Changing an antibody Fv against a Halomonas DUF1353 protein

The antibody covered a surface of exposed loops and an adjoining helix on a DUF1353 domain-containing protein from Halomonas. All structures here were computed, and each gain, loss or tie is likewise an estimate rather than a measurement.

Target: MQVEIPHRLLTTRAPSDAPAPWARHATRWMVASTWVVIADGKRFEIPVGFVFDGSSVPRLLWWLWPPGYAPAWEAACFHDWCYAFGYRRVSKRFADDAFRSIMLRQGARPWIARIFHAAVSRFGRGGW

Starting Fv: VH: EVQLVQSGPELKKPGASVKVSCKASGYTSKGYFDNWVRQAPGQGLEWMGWITSYNSVRTYADDFKGRFVFSLDTSVSTAYLQISSLKAEDTAVYYCERYEYYYNWGQGTLVTVSS VL: DIQVTQSPSSLSASVGDRVTITCITSTDIESALNWYQQKPGKVPKLLISGADNLQPGVPSRFSGSGSGTDFTLTISSLQPEDVATYYCLQNYILPKTFGQGTKVEIK

The two are predicted to dock like this:
């Protein structure tokens, strides 16, 4: 999958006033400025204020490679977006393939990207 | 498609409270943003803030921190705006705007605060 | 907060005229600017997202351009049904901010 990311993802910690503090991950991040991803020629605008925590990725991977593993961060944001909002426009396969492609473009070792891809393909659950 | 139907107009006295509802009809989505936008009579649009369905995070613009509370009941696909301690300057049309895949607007709710 | 200055505040033009509305932001917002149309007594409608992405069902006479801090909405040939107030909105960072609006009339 061809992926272009014109500008780096900027994030901040999500507000702590969420009514469900028992979210799947301990830390939730908020997109600090509207972020654009172009995947296979399709333009996606991830709006400022979108909150993500990598919950579309099985928790075991975050235990082994915490969210601070830089190549997975942008991939997790876009993947969470697709699983929450994009499922009416894109397939699960598209989202999972984009996850791997973004990781590779951000410098992930190919075997790590394959492990993440296999895990989200096997266990990831979105709106599909 | 999703249609947003807001509650009817409200006439209130200063110091009272009001709760505006915004109900989505049609298919229910798991993820959406509900924005609230205010328009005072004869004035422009003003973004008040938003709430997300999938993690219930609320964000308020500075002028709307305090007396304004956003909430959701996802079981009935309904967003709420509650305004407490109403003031005359709260007289406005209040719009909800839901983003799922496209932006959809409610028809607006006129809240009039008058002695 | 990002200030959004919209100009002109109002304009009057003839049917068929080219109309241009400008929004200037206090900070570089890349292309994160939306244009809305609000006809009298109606709810706002999104015309253009991301500075230049025309929304489905919006007539092709509407176009958007610009990036950074200077943005333009153009109506290539004004029609009677285009009488409305037009707003820009920056959605680059929170809080989102609307321009003051431009009232477009037919003379």
């Amino acid at each position: 999958m061809q992926v272009e990311i014109p500008h780096r993802l900027l994030t901040t910690r999500a507000p702590s006033d969420a009514p469900a503090p028992w979210a799947r991950h301990a830390t939730r991040w908020m997109v600090a400025s509207t972020w654009v991803v172009i995947a296979d020629g399709k333009r996606f605008e991830i709006p400022v204020g979108f909150v993500f925590d990598g919950s579309s990725v099985p928790r075991l991977l975050w235990w082994l490679w915490p969210p601070g593993y830089a190549p997975a961060w942008e991939a997790a944001c876009f993947h969470d977006w697709c699983y929450a909002f994009g499922y009416r426009r894109v397939s699960k396969r598209f989202a999972d393939d984009a996850f791997r492609s973004i990781m590779l473009r951000q410098g992930a070792r190919p075997w790590i990207a394959r492990i993440f891809h296999a895990a989200v393909s096997r266990f990831g659950r979105g709106g599909w | 498609e999703v249609q947003l139907v807001q509650s009817g107009p409200e006439l209130k006295k200063p110091g009272a409270s009001v709760k505006v509802s915004c109900k989505a009809s049609g298919y229910t989505s798991k993820g959406y943003f509900d924005n609230w936008v205010r328009q005072a009579p004869g004035q422009g649009l003003e973004w008040m803030g938003w709430i997300t369905s999938y993690n219930s995070v609320r964000t308020y613009a500075d002028d709307f921190k305090g007396r304004f509370v956003f909430s959701l009941d996802t079981s009935v696909s309904t967003a709420y705006l509650q305004i407490s301690s109403l003031k005359a300057e709260d007289t406005a049309v209040y719009y909800c705007e839901r983003y799922e895949y496209y932006y959809n607007w409610g028809q607006g709710t006129l809240v009039t605060v008058s002695s | 907060d990002i200030q959004v200055t919209q100009s002109p505040s109002s304009l009057s033009a003839s049917v068929g005229d080219r109309v241009t509305i400008t929004c200037i932001t206090s900070t570089d917002i890349e292309s994160a600017l939306n244009w809305y149309q609000q006809k009298p007594g109606k709810v706002p409608k999104l015309l253009i997202s991301g500075a230049d992405n025309l929304q489905p069902g919006v007539p092709s006479r509407f176009s958007g351009s610009g990036s950074g801090t200077d943005f333009t909405l153009t109506i290539s040939s004004l029609q009677p049904e285009d009488v409305a107030t037009y707003y820009c909105l920056q959605n680059y960072i929170l809080p989102k901010t609307f321009g003051q609006g431009t009232k477009v009339e037919i003379k």

Numbering is sequential along each chain. Residues labelled heavy-chain or light-chain belong to the antibody, and all others to the target. Each step was compared with the reference, the best design up to that point.

Step 1. Heavy-chain Y54->R, light-chain E30->L and light-chain N91->I together scored below the reference. The CDR-H2 tyrosine had rested against F50 and F85 and hydrogen-bonded to the V51 backbone. The glutamate had touched H7, and the asparagine had made a backbone hydrogen bond to T34. The variant could not be placed reliably, so no single change can be blamed.

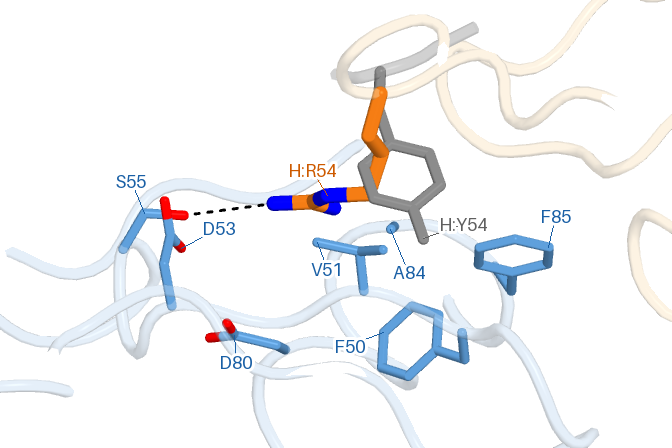
Heavy-chain Y54->R near F50, V51 and F85, with the old side chain gray, the new one orange and target residues blue. Each close-up shows one of several predicted models, with close polar atoms joined by dashes; the text counts only contacts that most of the models share.

Step 2. With light-chain Y92->I, the modelled interaction got much weaker. This CDR-L3 tyrosine had lain against S33 while its backbone hydrogen-bonded to that of T34. The variant had no dependable pose, but a β-branched side chain may have disturbed that pairing or covered S33 less well than a flat ring.

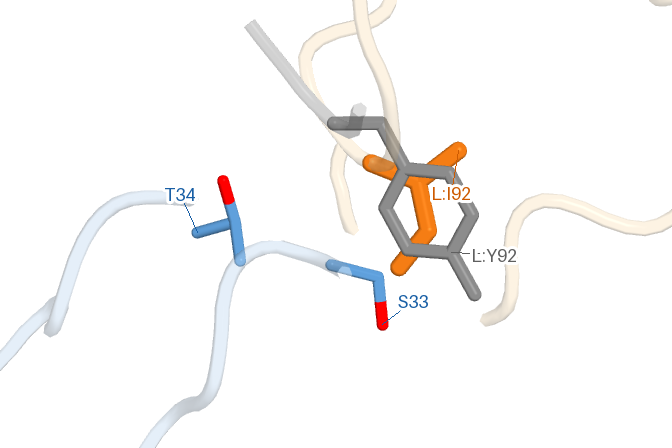
Light-chain Y92->I beside S33 and T34.

Step 3. Heavy-chain Y99->V was predicted to bind worse. The CDR-H3 tyrosine had leaned on the helix residue W81, and its replacement left the binding position uncertain. Valine is hydrophobic too, but was probably too short to stand in for the aromatic ring.

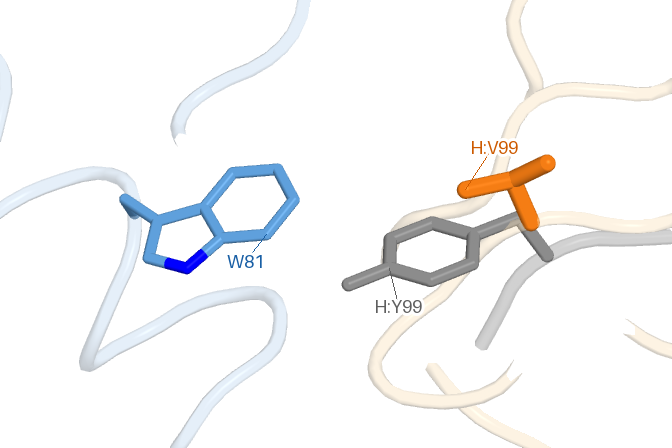
Heavy-chain Y99->V next to W81.

Step 4. Light-chain L94->K scored far below the reference. The CDR-L3 leucine had made a nonpolar contact with V48, and no trustworthy complex emerged with lysine. A plausible reason is the cost of burying a charge against valine, which cannot compensate for it.

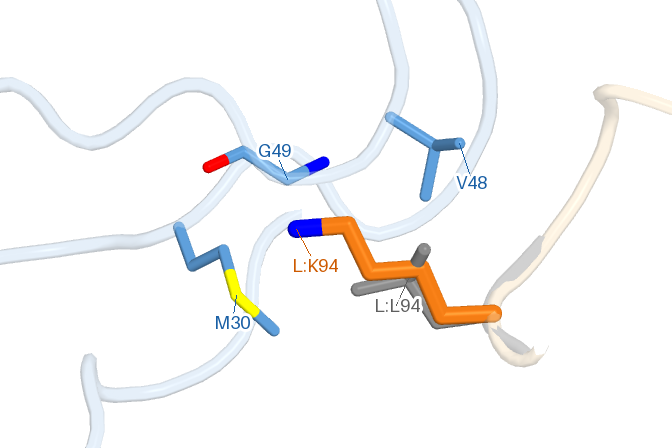
Light-chain L94->K near V48 and G49, with the variant overlaid on the earlier pose.

Step 5. The predicted effect of heavy-chain Y54->Q, heavy-chain Y101->F and light-chain S31->T was positive, and all three entered the reference. Glutamine kept the tyrosine's contacts and backbone hydrogen bond, and also packed against V51. In CDR-H3, phenylalanine touched F44 and G86 as well as R89, perhaps settling better into that partly nonpolar site without a hydroxyl. Neither serine nor threonine made a lasting contact. Elsewhere, heavy-chain E100 gained a salt bridge to R89, and light-chain N91 a hydrogen bond to E45. The credit cannot be divided among the changes.

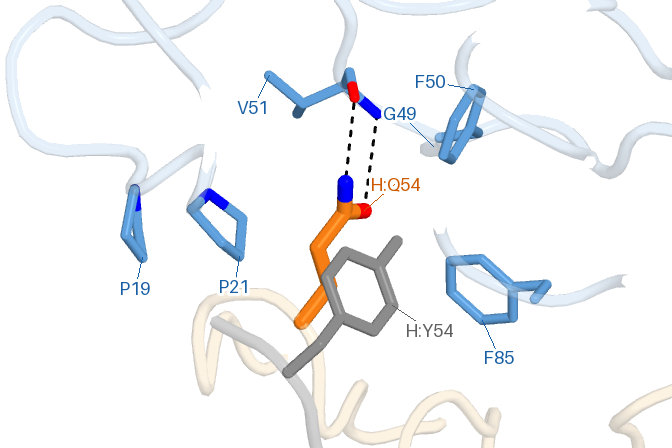
Heavy-chain Y54->Q by F50, V51 and F85, with the old binder overlaid on the new pose.

Step 6. Light-chain A32->I scored above the reference and was kept. The CDR-L1 alanine had made no consistent contact, whereas isoleucine reached T34, probably filling a gap. Heavy-chain Y27, F33 and F101 picked up R89, G49 and F85, respectively. Heavy-chain Q54 lost F85, and light-chain N91 lost its bond to E45.

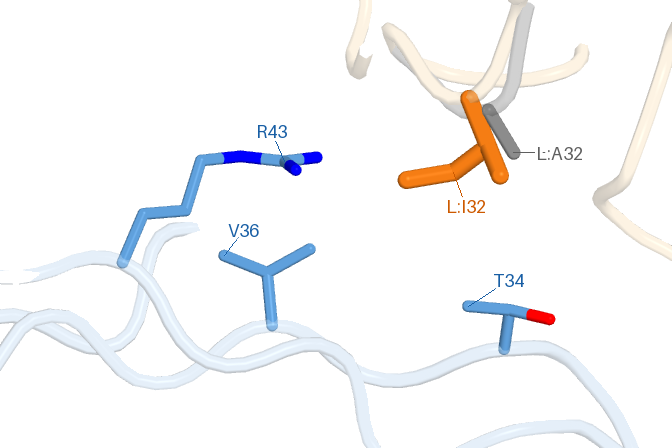
Light-chain A32->I facing T34, V36 and R43.

Step 7. Light-chain K96->Y made binding more likely, by the model, and was carried forward. The CDR-L3 lysine had found no stable partner, while tyrosine settled against V48. As step 4 also suggested, this valine seemed to prefer hydrophobic neighbours to charged ones.

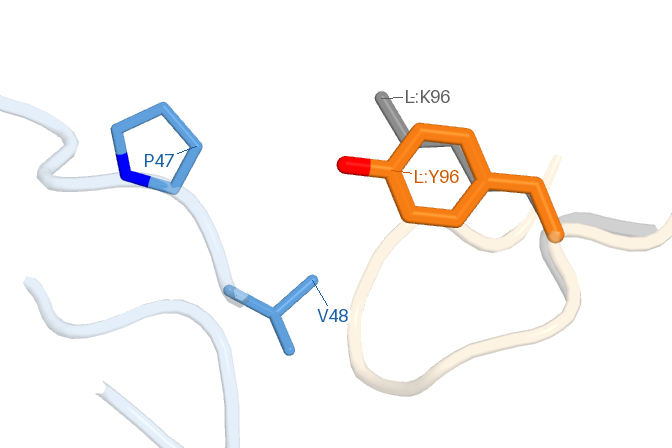
Light-chain K96->Y beside P47 and V48.

Step 8. Heavy-chain G31->H scored about level with the reference and was not kept. The CDR-H1 glycine had only grazed A84 and F85, and histidine packed against both. Heavy-chain S29 gained a hydrogen bond to the F85 backbone, while heavy-chain N55 lost P19. There was apparently room for a ring, but little reward.

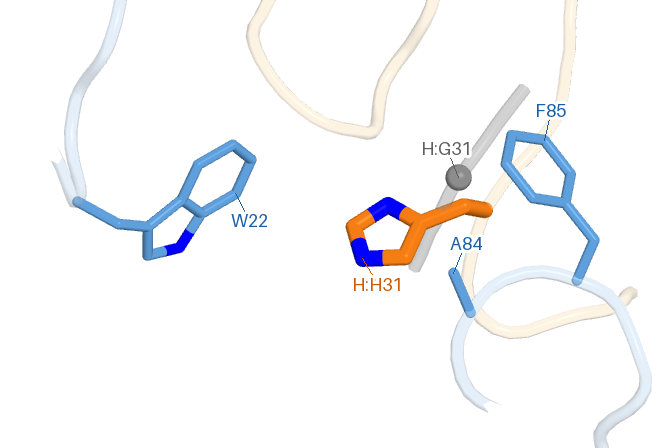
Heavy-chain G31->H near A84 and F85.

Step 9. Heavy-chain Y102->R, light-chain T31->S and light-chain I93->Y had a roughly neutral predicted effect, so the reference stood. Arginine gave up the CDR-H3 tyrosine's contact with R89, possibly through charge repulsion. Light-chain position 31 still had no regular partner, and the new tyrosine touched S33 as isoleucine had. Light-chain Y92 added packing with T34, and heavy-chain N55 lost P19. Small effects may have cancelled.

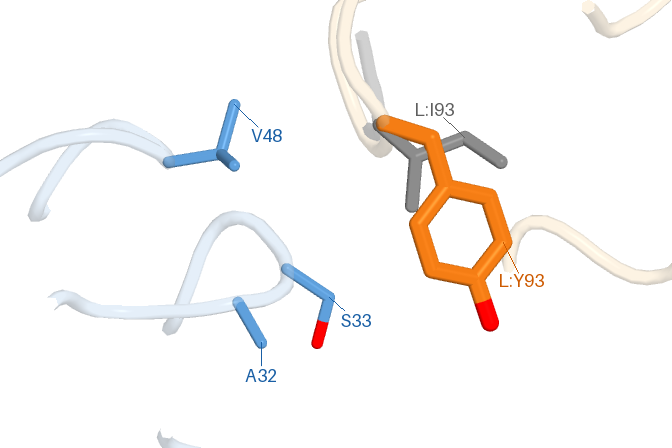
Light-chain I93->Y near A32, S33 and V48.

Step 10. With heavy-chain F101->E and light-chain N91->Y, the modelled interaction stayed about as strong, and neither was adopted. Phenylalanine had touched F44, F85, G86, R89 and V90. Glutamate retained only R89, now with a salt bridge. Tyrosine kept the backbone bond to T34, packed against T34 and E45, and hydrogen-bonded to E45. Light-chain T31 also bonded to R43. These gains may have offset the lost hydrophobic contacts.

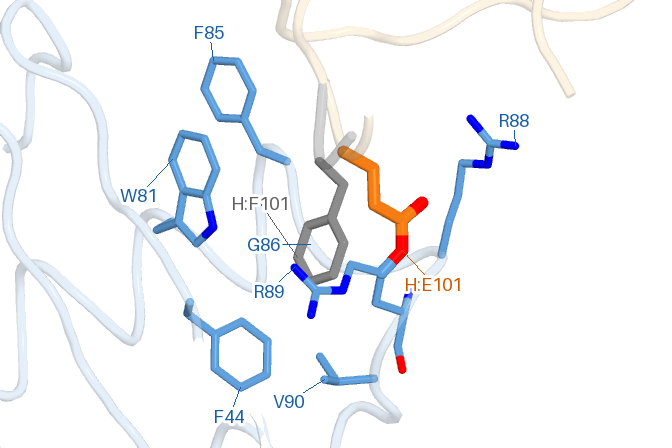
Heavy-chain F101->E among F44, F85, G86, R89 and V90.

Step 11. Heavy-chain N55->L with light-chain I32->Y was predicted to bind far worse. Leucine extended the asparagine's contacts from A18 and P19 to A20 and V51. Tyrosine kept T34, hydrogen-bonded to its backbone and reached H7 and V36, while light-chain E30 gained a bond to H7. These added contacts do not explain the drop, and either change could have caused it.

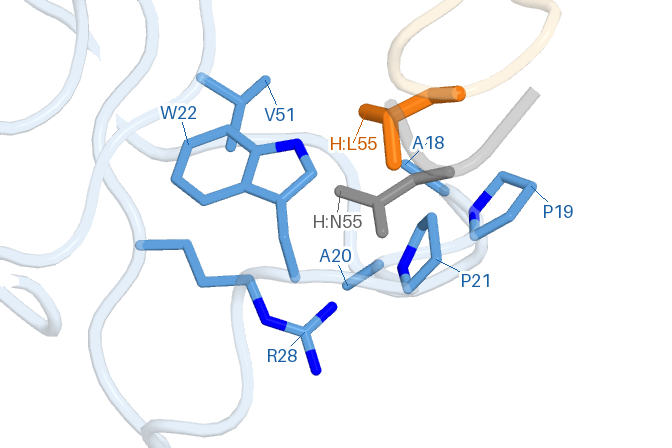
Heavy-chain N55->L near A18, P19, A20 and V51.

Step 12. Heavy-chain E100->D and light-chain N91->H strengthened the modelled interaction, and this became the reference. By now the glutamate only brushed W81 and F85. Aspartate formed both a salt bridge and a backbone hydrogen bond with R89, so the shorter acid may have fitted that arginine better. Histidine preserved the backbone bond to T34, and light-chain T31 gained a hydrogen bond to R43. Neither change was tested alone.

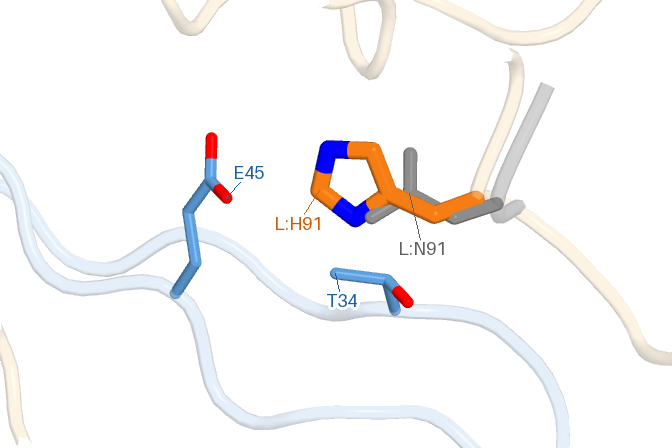
Light-chain N91->H beside T34 and E45.

Step 13. Light-chain E30->Y left predicted binding essentially unchanged and was set aside. Tyrosine still touched H7 but lacked the glutamate's hydrogen bond to it. Light-chain T31 gained a backbone bond to R43 and light-chain I32 reached V36, possibly balancing the loss.

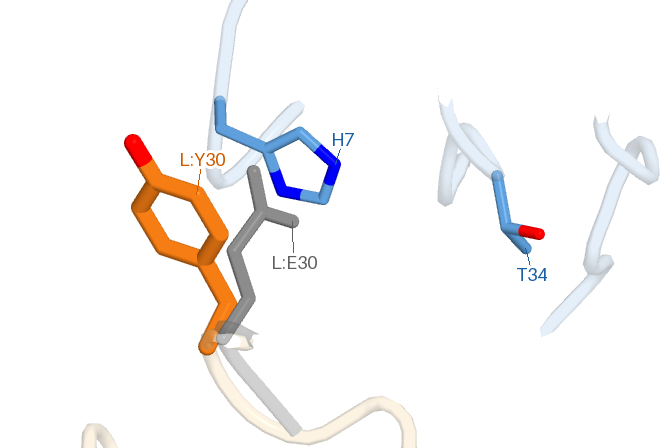
Light-chain E30->Y near H7 and T34.

Step 14. Heavy-chain N55->E roughly tied with the reference, which stayed. The CDR-H2 asparagine had scarcely reached P19, whereas glutamate formed a salt bridge with R28. Such pairs often repay little more than the cost of shedding water, which may have applied here.

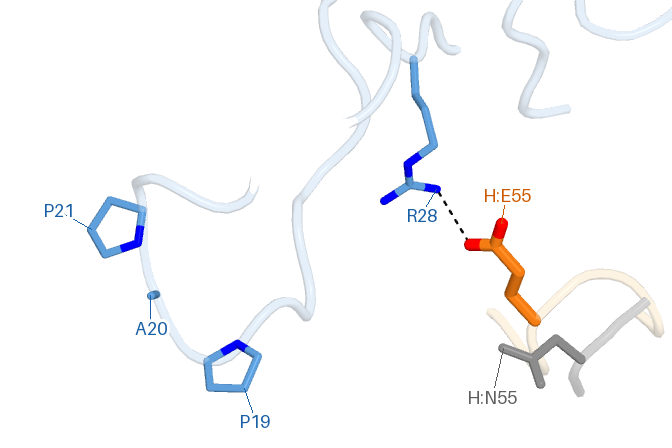
Heavy-chain N55->E near P19 and R28.

Step 15. For heavy-chain Y102->E, the predicted effect was about neutral, and tyrosine was retained. Both side chains lay against R89, and glutamate added a salt bridge. With heavy-chain D100 already paired to that arginine, a second acid may have had little to offer.

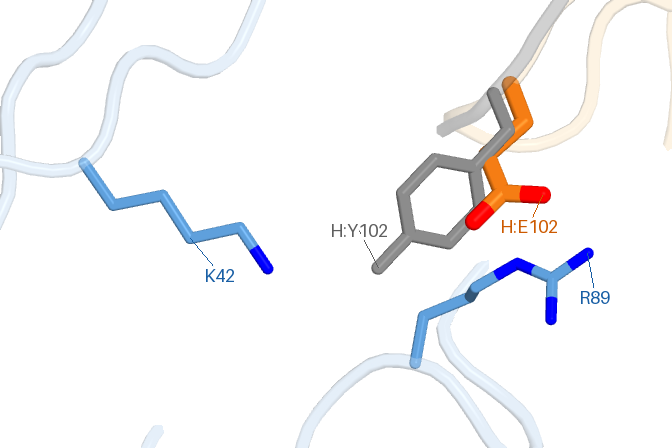
Heavy-chain Y102->E near K42 and R89.

The best design came from step 12. It scored far above the start and had a confidently modelled interface. It carried heavy-chain Y54->Q, E100->D and Y101->F, and light-chain S31->T, A32->I, N91->H and K96->Y.

Final Fv: VH: EVQLVQSGPELKKPGASVKVSCKASGYTSKGYFDNWVRQAPGQGLEWMGWITSQNSVRTYADDFKGRFVFSLDTSVSTAYLQISSLKAEDTAVYYCERYDFYYNWGQGTLVTVSS VL: DIQVTQSPSSLSASVGDRVTITCITSTDIETILNWYQQKPGKVPKLLISGADNLQPGVPSRFSGSGSGTDFTLTISSLQPEDVATYYCLQHYILPYTFGQGTKVEIK

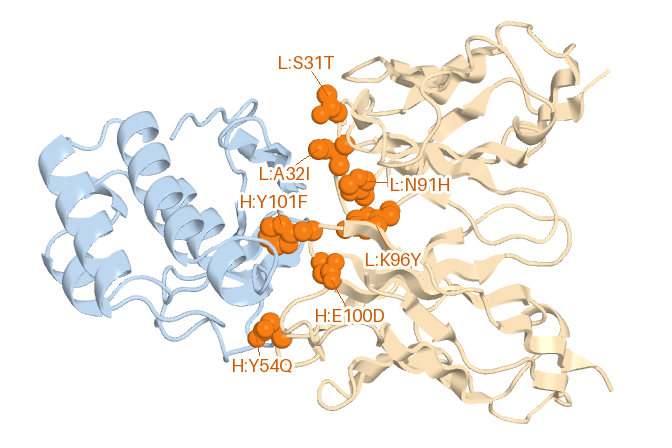
The final complex, with the target pale blue, the antibody pale orange and changed side chains as orange spheres.

For this target, the predictions favored hydrophobic cover for V48 from light-chain L94 and Y96, and an aromatic at heavy-chain 99 against W81. Along S33 and T34, they favored tyrosine at light-chain 92 with its backbone pairing, and a medium-sized aliphatic such as isoleucine at light-chain 32. Around R89, they favored a short acid at heavy-chain 100 beside a phenylalanine at heavy-chain 101, although both arrived with other changes.

They argued against lysine at light-chain 94, against swapping either key tyrosine for a smaller branched residue, and against combining heavy-chain L55 with light-chain Y32. Extra rings at heavy-chain 31 or light-chain 30, and extra salt bridges from heavy-chain 55 or 102, brought no clear predicted gain.